# Fitting a nanobody to a bacterial small GTP-binding protein

How do you grip a surface where exposed hydrophobic side chains sit among charges, glutamines and open backbone groups? That is the problem at this site on a bacterial small GTP-binding protein, where helices flank a stretch of β-sheet. A binder has to cover the greasy parts without stranding the polar ones.

The target: MIQKKICLLGGFAVGKTSLVRRFITDMFSEQYHTTIGVTIEKKTLLVADQDVTLMIWDLYGEDDFQKMRESYLRGSSGYILVADGMRRSTLDTAEALHRLAQATLGPVPFVLIVNKVDQVKEWEIDDATLARLRQQGWLVFTGSAKTGDGVPELFMQLTQTLLAAA

The starting nanobody (VHH): QVQLAETGGGLVQPGGARTLSCAASESLRSIQAMGWYRQAPGKPRELVAEIGLYGGTYYGDSLKGRFTISRDNAANTVNLQMNNLAPEDTALYYCNAKVYRGRRLQMYWGQGTQVTVSS

Co-folded model of the target and the binder:
């Protein structure tokens, strides 16, 4: 059995938990709670003919990330940066969290999802900004936990990346 | 190391169309993302289009609607269909691939293929 820990990283109300819940609404997920505000979801995927179990860590108390950075991130094979497409500042926060994660873990795979693409009327993140990240070598997704757009692709691609990077 | 070979460039009249193709030396299934960039003389290289391993396409500013990126896993190519070309589209077009080598994402580039739009 292959098990991979991944962490969700993102600012206030970007929809991290909703993305996870959308992905794991199948009948086989397990949920664990810790006393310090971390939720751990477990889901097994079949990728490249291998069963891979993702241990998905989600911290819902954002004020303590700096104090908990080492214990939250430790052992992570990769992480998902989450931004809210309606609020440009959440992308800035995701970039800052990325730098903190790199400082803690060294190089591990990561992806960015810009959530809430279903709210196009209030979209604040311009194409040039996302193009800059792609030109820097980032893998960038847009999607919606509400509609499901982009969510399966995000997790499938991340899982394949974790296997390739092992 | 991924080797990328671009084809399809050349001279085209304004309003014309052109399809660029990029062949990769590794299976597209092992490449996280492929895309096209372009560089006009005296200008920085800019992203034209990118397509991910599990779908998802991206197009640079103002290019959406005229250009279409697609992948053909059987032919092991990524293609860029360019329609309604204008002199401003004249550039050297580069194929790009994003591939994990160990835990780092690396970018590989082709040599480029010239597209020239002239009246």
């Amino acid at each position: 059995m292959i098990q991979k820990k991944i962490c969700l990283l993102g600012g206030f109300a970007v929809g991290k938990t909703s993305l996870v819940r959308r992905f794991i609404t199948d009948m086989f997920s397990e949920q664990y709670h810790t006393t310090i505000g971390v939720t751990i979801e477990k889901k097994t995927l079949l990728v490249a003919d291998q069963d891979v179990t993702l241990m998905i860590w989600d911290l819902y108390g954002e004020d303590d990330f700096q104090k908990m950075r080492e214990s939250y991130l430790r052992g992570s094979s990769g992480y998902i940066l989450v931004a809210d497409g309606m609020r440009r500042s959440t992308l800035d926060t995701a970039e800052a969290l990325h730098r903190l994660a790199q400082a803690t873990l060294g190089p591990v795979p990561f992806v960015l999802i810009v959530n809430k693409v279903d709210q196009v009327k209030e979209w604040e993140i311009d194409d040039a900004t996302l193009a800059r990240l792609r030109q820097q070598g980032w893998l960038v997704f847009t999607g919606s936990a509400k509609t499901g757009d982009g969510v399966p692709e995000l997790f499938m691609q991340l899982t394949q990346t974790l296997l390739a990077a092992a | 190391q991924v080797q990328l070979a671009e084809t399809g460039g050349g001279l085209v009249q304004p309003g014309g169309a052109r399809t660029l193709s990029c062949a990769a030396s590794e299976s597209l299934r092992s490449i996280q993302a492929m895309g096209w960039y372009r560089q006009a003389p005296g200008k920085p290289r800019e992203l034209v289009a990118e397509i991910g391993l599990y779908g998802g396409t991206y197009y640079g500013d103002s290019l959406k609607g005229r250009f279409t990126i697609s992948r053909d896993n059987a032919a092991n190519t990524v293609n860029l269909q360019m329609n309604n070309l204008a002199p401003e589209d004249t550039a050297l077009y580069y194929c790009n691939a994003k591939v994990y080598r160990g835990r780092r994402l690396q970018m590989y580039w082709g040599q480029g293929t010239q597209v020239t739009v002239s009246s």

Residues are numbered sequentially along each chain, not by an antibody scheme. Every structure and outcome here is a computed prediction, with no experiment behind it. Each mutant is built on the current lead and compared with it, and all substitutions are in the nanobody.

## A33L + Y58F

A33 in CDR1 grazes target L139. Y58 in CDR2 rests on target A131 and R134 and hydrogen-bonds to the backbone of D127. This mutant is expected to be a much weaker binder, and no reliable complex emerges. Leucine may crowd the interface, or the tyrosine hydroxyl may be missed.

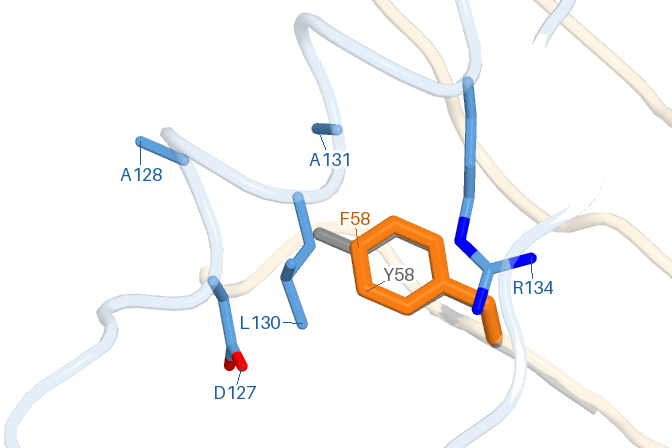
Y58F overlaid on the lead's pose near target D127, A131 and R134, with the old side chain gray, the new one orange and target residues blue. In every panel, a dashed line is a polar contact in that particular model; the text goes by what most predictions agree on, which may be fewer bonds.

## G56N

G56 in CDR2 makes no consistent contact with the target. Asparagine here is predicted to improve binding, and the mutant becomes the current lead. The new side chain lies against target F141, probably covering aromatic surface that glycine cannot reach.

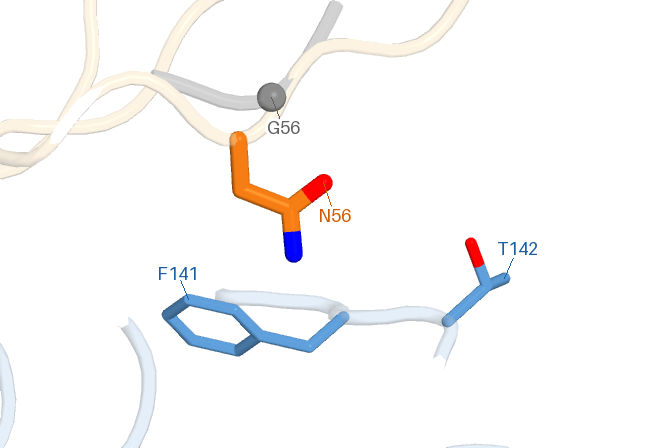
G56N beside target F141 and T142.

## E50D + Y100Q

E50 in CDR2 forms a salt bridge with target R134. Y100 in CDR3 sits against target P109 and T161 and hydrogen-bonds to the F110 backbone. The pair is expected to hurt badly, leaving the binding mode uncertain. Aspartate keeps the charge but may fall short of the arginine, while glutamine offers no ring to lay against proline.

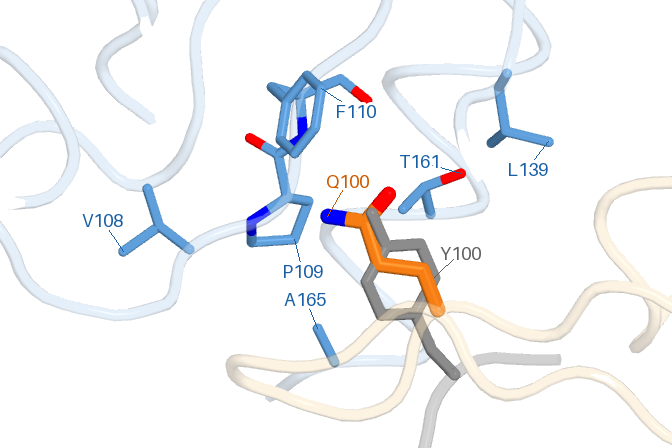
Y100Q overlaid on the lead's pose near target P109, F110 and T161.

## Y54S + L105G

Y54 in CDR2 leans on target E153, M156 and Q157, while L105 in CDR3 covers target G137 and L139. Together these substitutions are predicted to impair binding severely. The model finds no convincing placement, plausibly because two separate patches lose their packing at once.

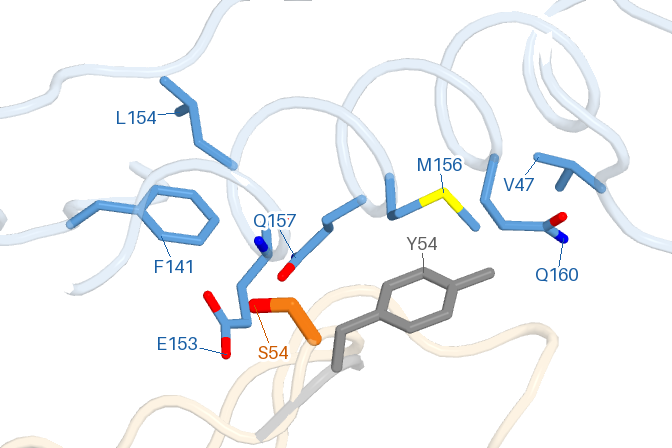
Y54S overlaid on the lead's pose near target E153, M156 and Q157.

## Y100K + G102I

Y100 holds its place against target P109, F110 and T161, and nearby G102 just brushes target A165. A far weaker binder is expected, with no dependable pose. Lysine may be a poor stand-in for the ring, or isoleucine may strain a loop that needs glycine's flexibility.

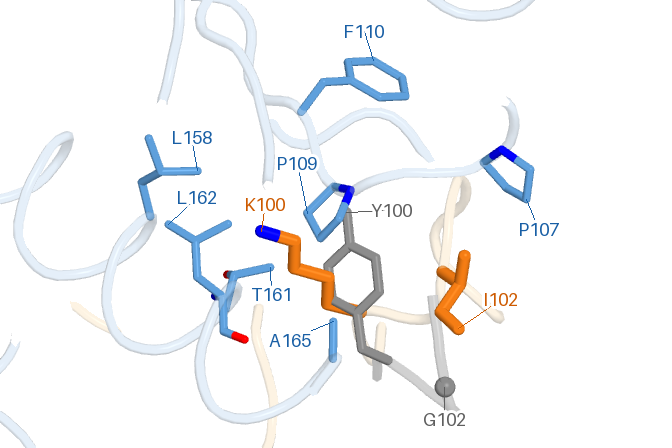
Y100K + G102I overlaid on the lead's pose near target P109, F110, T161 and A165.

## Y54F + T57K

Y54 contacts target E153, M156 and Q157, whereas T57, also in CDR2, has no regular partner. This combination is expected to help, and both substitutions join the current lead. F54 lies along target M156, Q157 and Q160, and K57 still makes no lasting contact. The hydroxyl seems dispensable, though the gain cannot be assigned to either substitution alone.

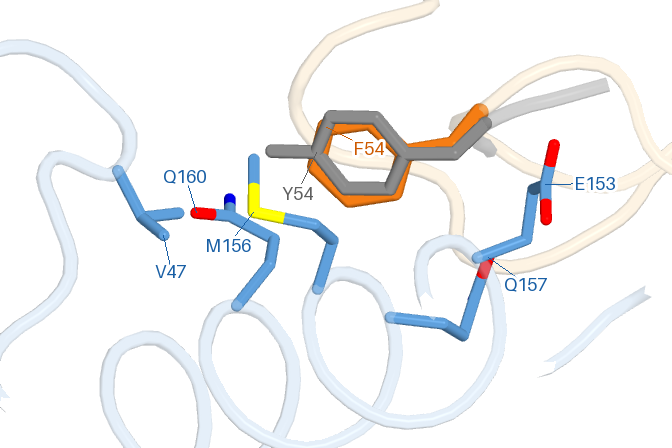
Y54F beside target E153, M156, Q157 and Q160.

## F54L + N56T

F54 spans target M156, Q157 and Q160, and N56 rests on target F141. The mutant is predicted to impair binding sharply. L54 keeps M156 and Q157 but loses Q160, while T56 leaves F141 and only skims target E153. Reduced coverage at one or both positions is the likely cost.

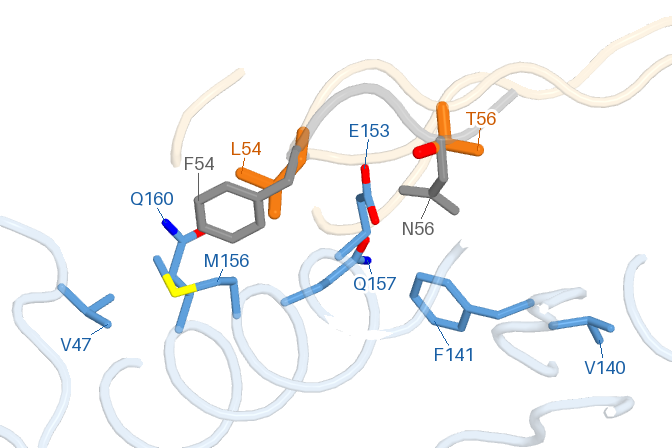
F54L + N56T near target F141, E153, M156, Q157 and Q160.

## R29T + K98T

R29 in CDR1 barely reaches target Q160. K98 in CDR3 hydrogen-bonds to the backbone of target R134 and W138 and touches G137 and L139. This pair is expected to hurt greatly, and the prediction settles on no trustworthy complex. Suspicion falls on K98T, since threonine is probably too short to reach those backbone carbonyls, but it is not tested alone.

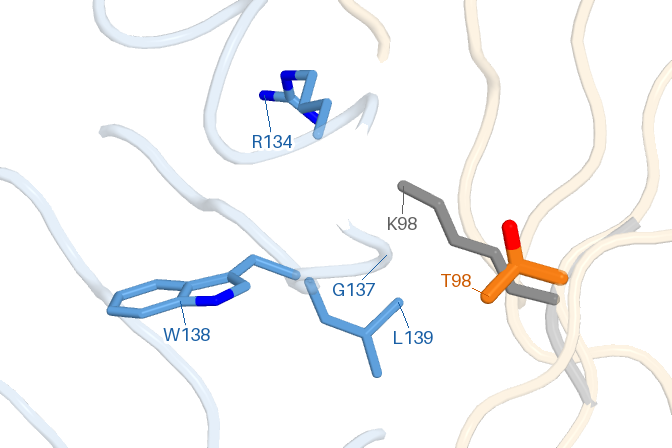
K98T near target R134, G137, W138 and L139.

## R29S + G52L

Both original residues make only glancing contacts, R29 with target Q160 and G52 in CDR2 with target Q157. The result is expected to be a much stronger binder, and it takes over as the current lead.

S29 remains marginal, but L52 settles onto target F141. Elsewhere, the nanobody's Q32 gains a hydrogen bond to target Q157, E50 packs against target R134 and N56 reaches target E153, while L105 slips off target G137. Leucine filling space over an aromatic ring is the natural explanation, although R29S may contribute.

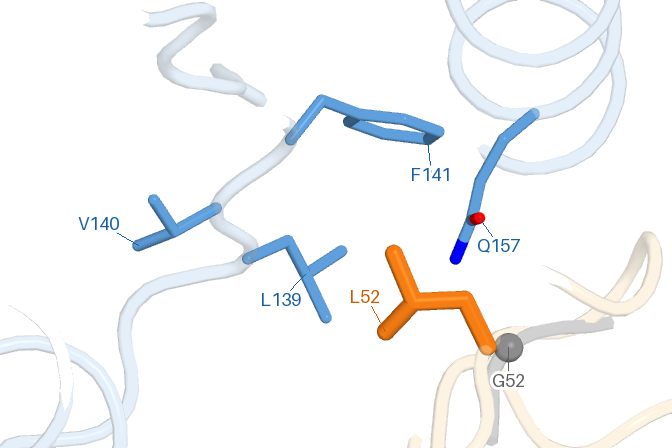
G52L beside target L139, V140, F141 and Q157.

## E50Y + F54I

E50 both packs and pairs its charge with target R134, and F54 now contacts target E153, M156 and Q157. Changing both is predicted to impair binding heavily, with no credible pose. Tyrosine cannot form the salt bridge, and branched isoleucine may fit the helix less well than a flat ring.

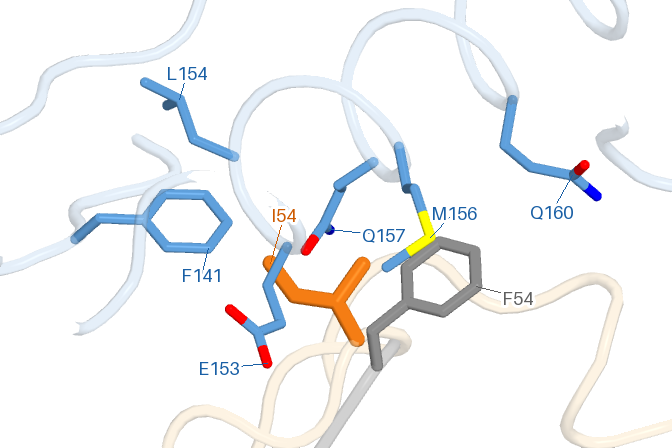
F54I overlaid on the lead's pose near target E153, M156 and Q157.

## Y58K + L105V

In the current lead, Y58 touches target R134, F141 and T142 and hydrogen-bonds to the T142 backbone. L105 rests on target L139. The mutant is expected to be a far weaker binder, and its placement is unresolved. Lysine would bring positive charge close to R134, and valine may not reach L139.

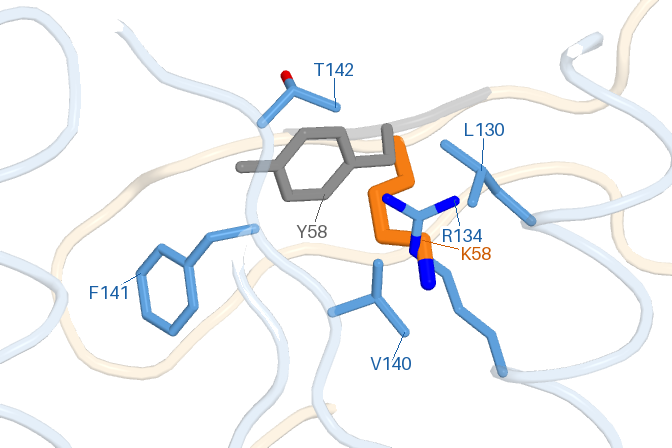
Y58K overlaid on the lead's pose near target R134, F141 and T142.

## E50Y

Here the nanobody's salt bridge partner for target R134 is replaced on its own. The substitution is expected to hurt severely, and no reliable complex forms in the model. Lost charge pairing, added bulk or both could be responsible. E50Y is thus enough to account for the earlier result with F54I, which leaves that isoleucine's effect unknown.

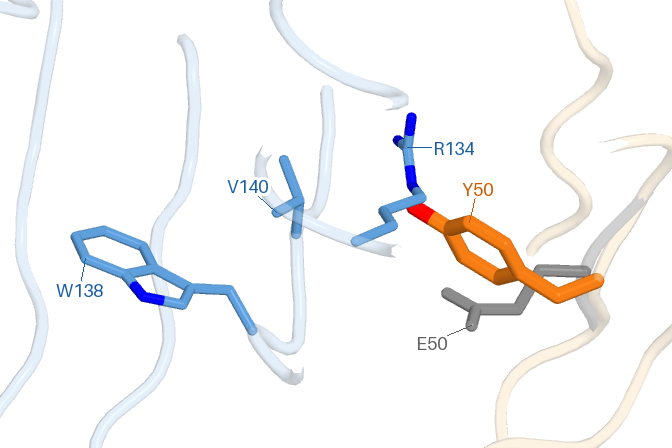
E50Y overlaid on the lead's pose near target R134, W138 and V140.

## M107Q

M107 in CDR3 lies against target Q135 and G137. Glutamine leaves predicted binding about the same, so the lead keeps methionine. Q107 retains G137, and both it and framework Y37 gain hydrogen bonds to the target's Q135 backbone. However, K98 loses its bond to target W138 and framework L47 leaves target R134, so gains and losses may cancel.

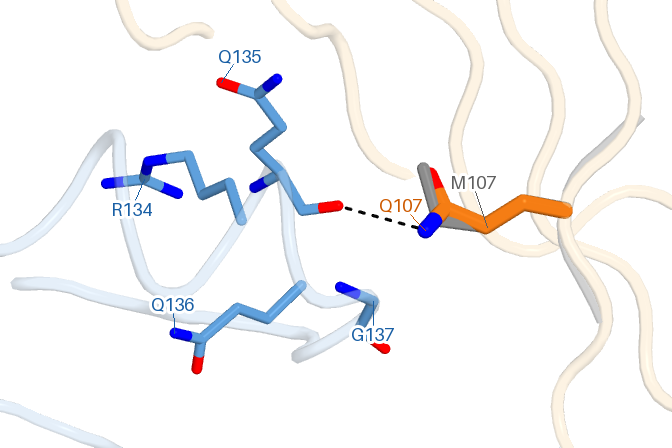
M107Q beside target Q135, Q136 and G137.

## E50Y + L53I

E50 pairs with target R134, and L53 in CDR2 sits against target Q157 and Q160. A large drop in binding is predicted, again without a well-defined pose. Since E50Y does this alone, we learn only that L53I does not rescue it.

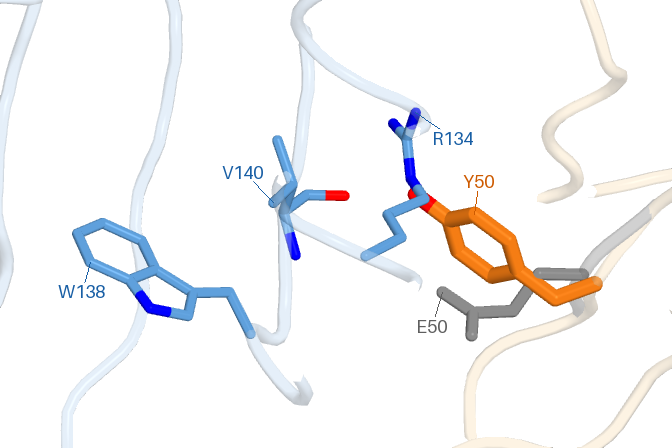
E50Y, shown without its partner substitution, overlaid on the lead's pose near target R134, W138 and V140.

## L52A + N56T

L52 and N56 share target F141, and N56 also touches target E153. This mutant is expected to be a weaker binder. A52 merely grazes F141 and target Q157, and T56 keeps only a faint contact with E153. L53, F54 and M107 gain some contacts, but F54 leaves E153, Y100 loses its bond to target F110 and L105 leaves target L139. Uncovering F141 probably loosens the fit.

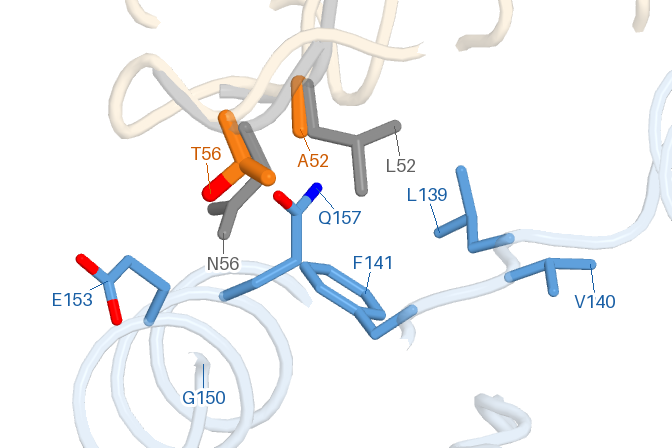
L52A + N56T near target F141, E153 and Q157.

## Q32H

Q32 in CDR1 touches target L139 and hydrogen-bonds to target Q157 and T161. Histidine is expected to make little difference and is not carried forward. H32 keeps the backbone hydrogen bond with Q157 and packs on T161, but gives up the other bonds and the L139 contact. New contacts from L53, F54 and K98 may compensate, although L47 leaves target R134.

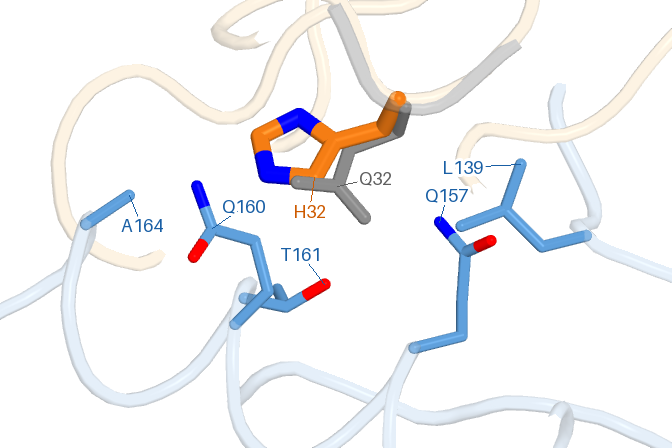
Q32H beside target L139, Q157, Q160 and T161.

## What this target wants from a binder

The best design carries R29S + G52L + Y54F + G56N + T57K. It is expected to be a much stronger binder than the starting nanobody, and its interface is modelled with confidence.

Its sequence: QVQLAETGGGLVQPGGARTLSCAASESLSSIQAMGWYRQAPGKPRELVAEILLFGNKYYGDSLKGRFTISRDNAANTVNLQMNNLAPEDTALYYCNAKVYRGRRLQMYWGQGTQVTVSS

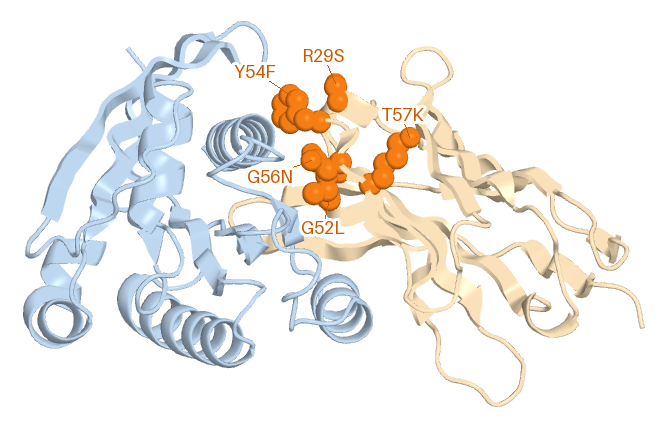
The final complex, with the target pale blue, the nanobody pale orange and the side chains that differ from the start as orange spheres.

The predictions favor a CDR2 that covers target F141, with leucine at 52 and asparagine at 56, and that keeps glutamate at 50 opposite target R134. They also favor aromatic rings at 54, against the helix bearing target M156 and Q157, and at 58, where tyrosine bonds to the target's T142 backbone.

In CDR3, the favored pattern is K98 reaching the target backbone, Y100 on target P109 and L105 on target L139. Positions 32 and 107 look more forgiving, accepting histidine and glutamine respectively.

The predictions argue against tyrosine at 50, and against shrinking the side chains that cover F141 or replacing the interface rings with non-aromatic residues. Only G56N and E50Y shift the predicted outcome as single substitutions, so the other preferences are inferences from pairs.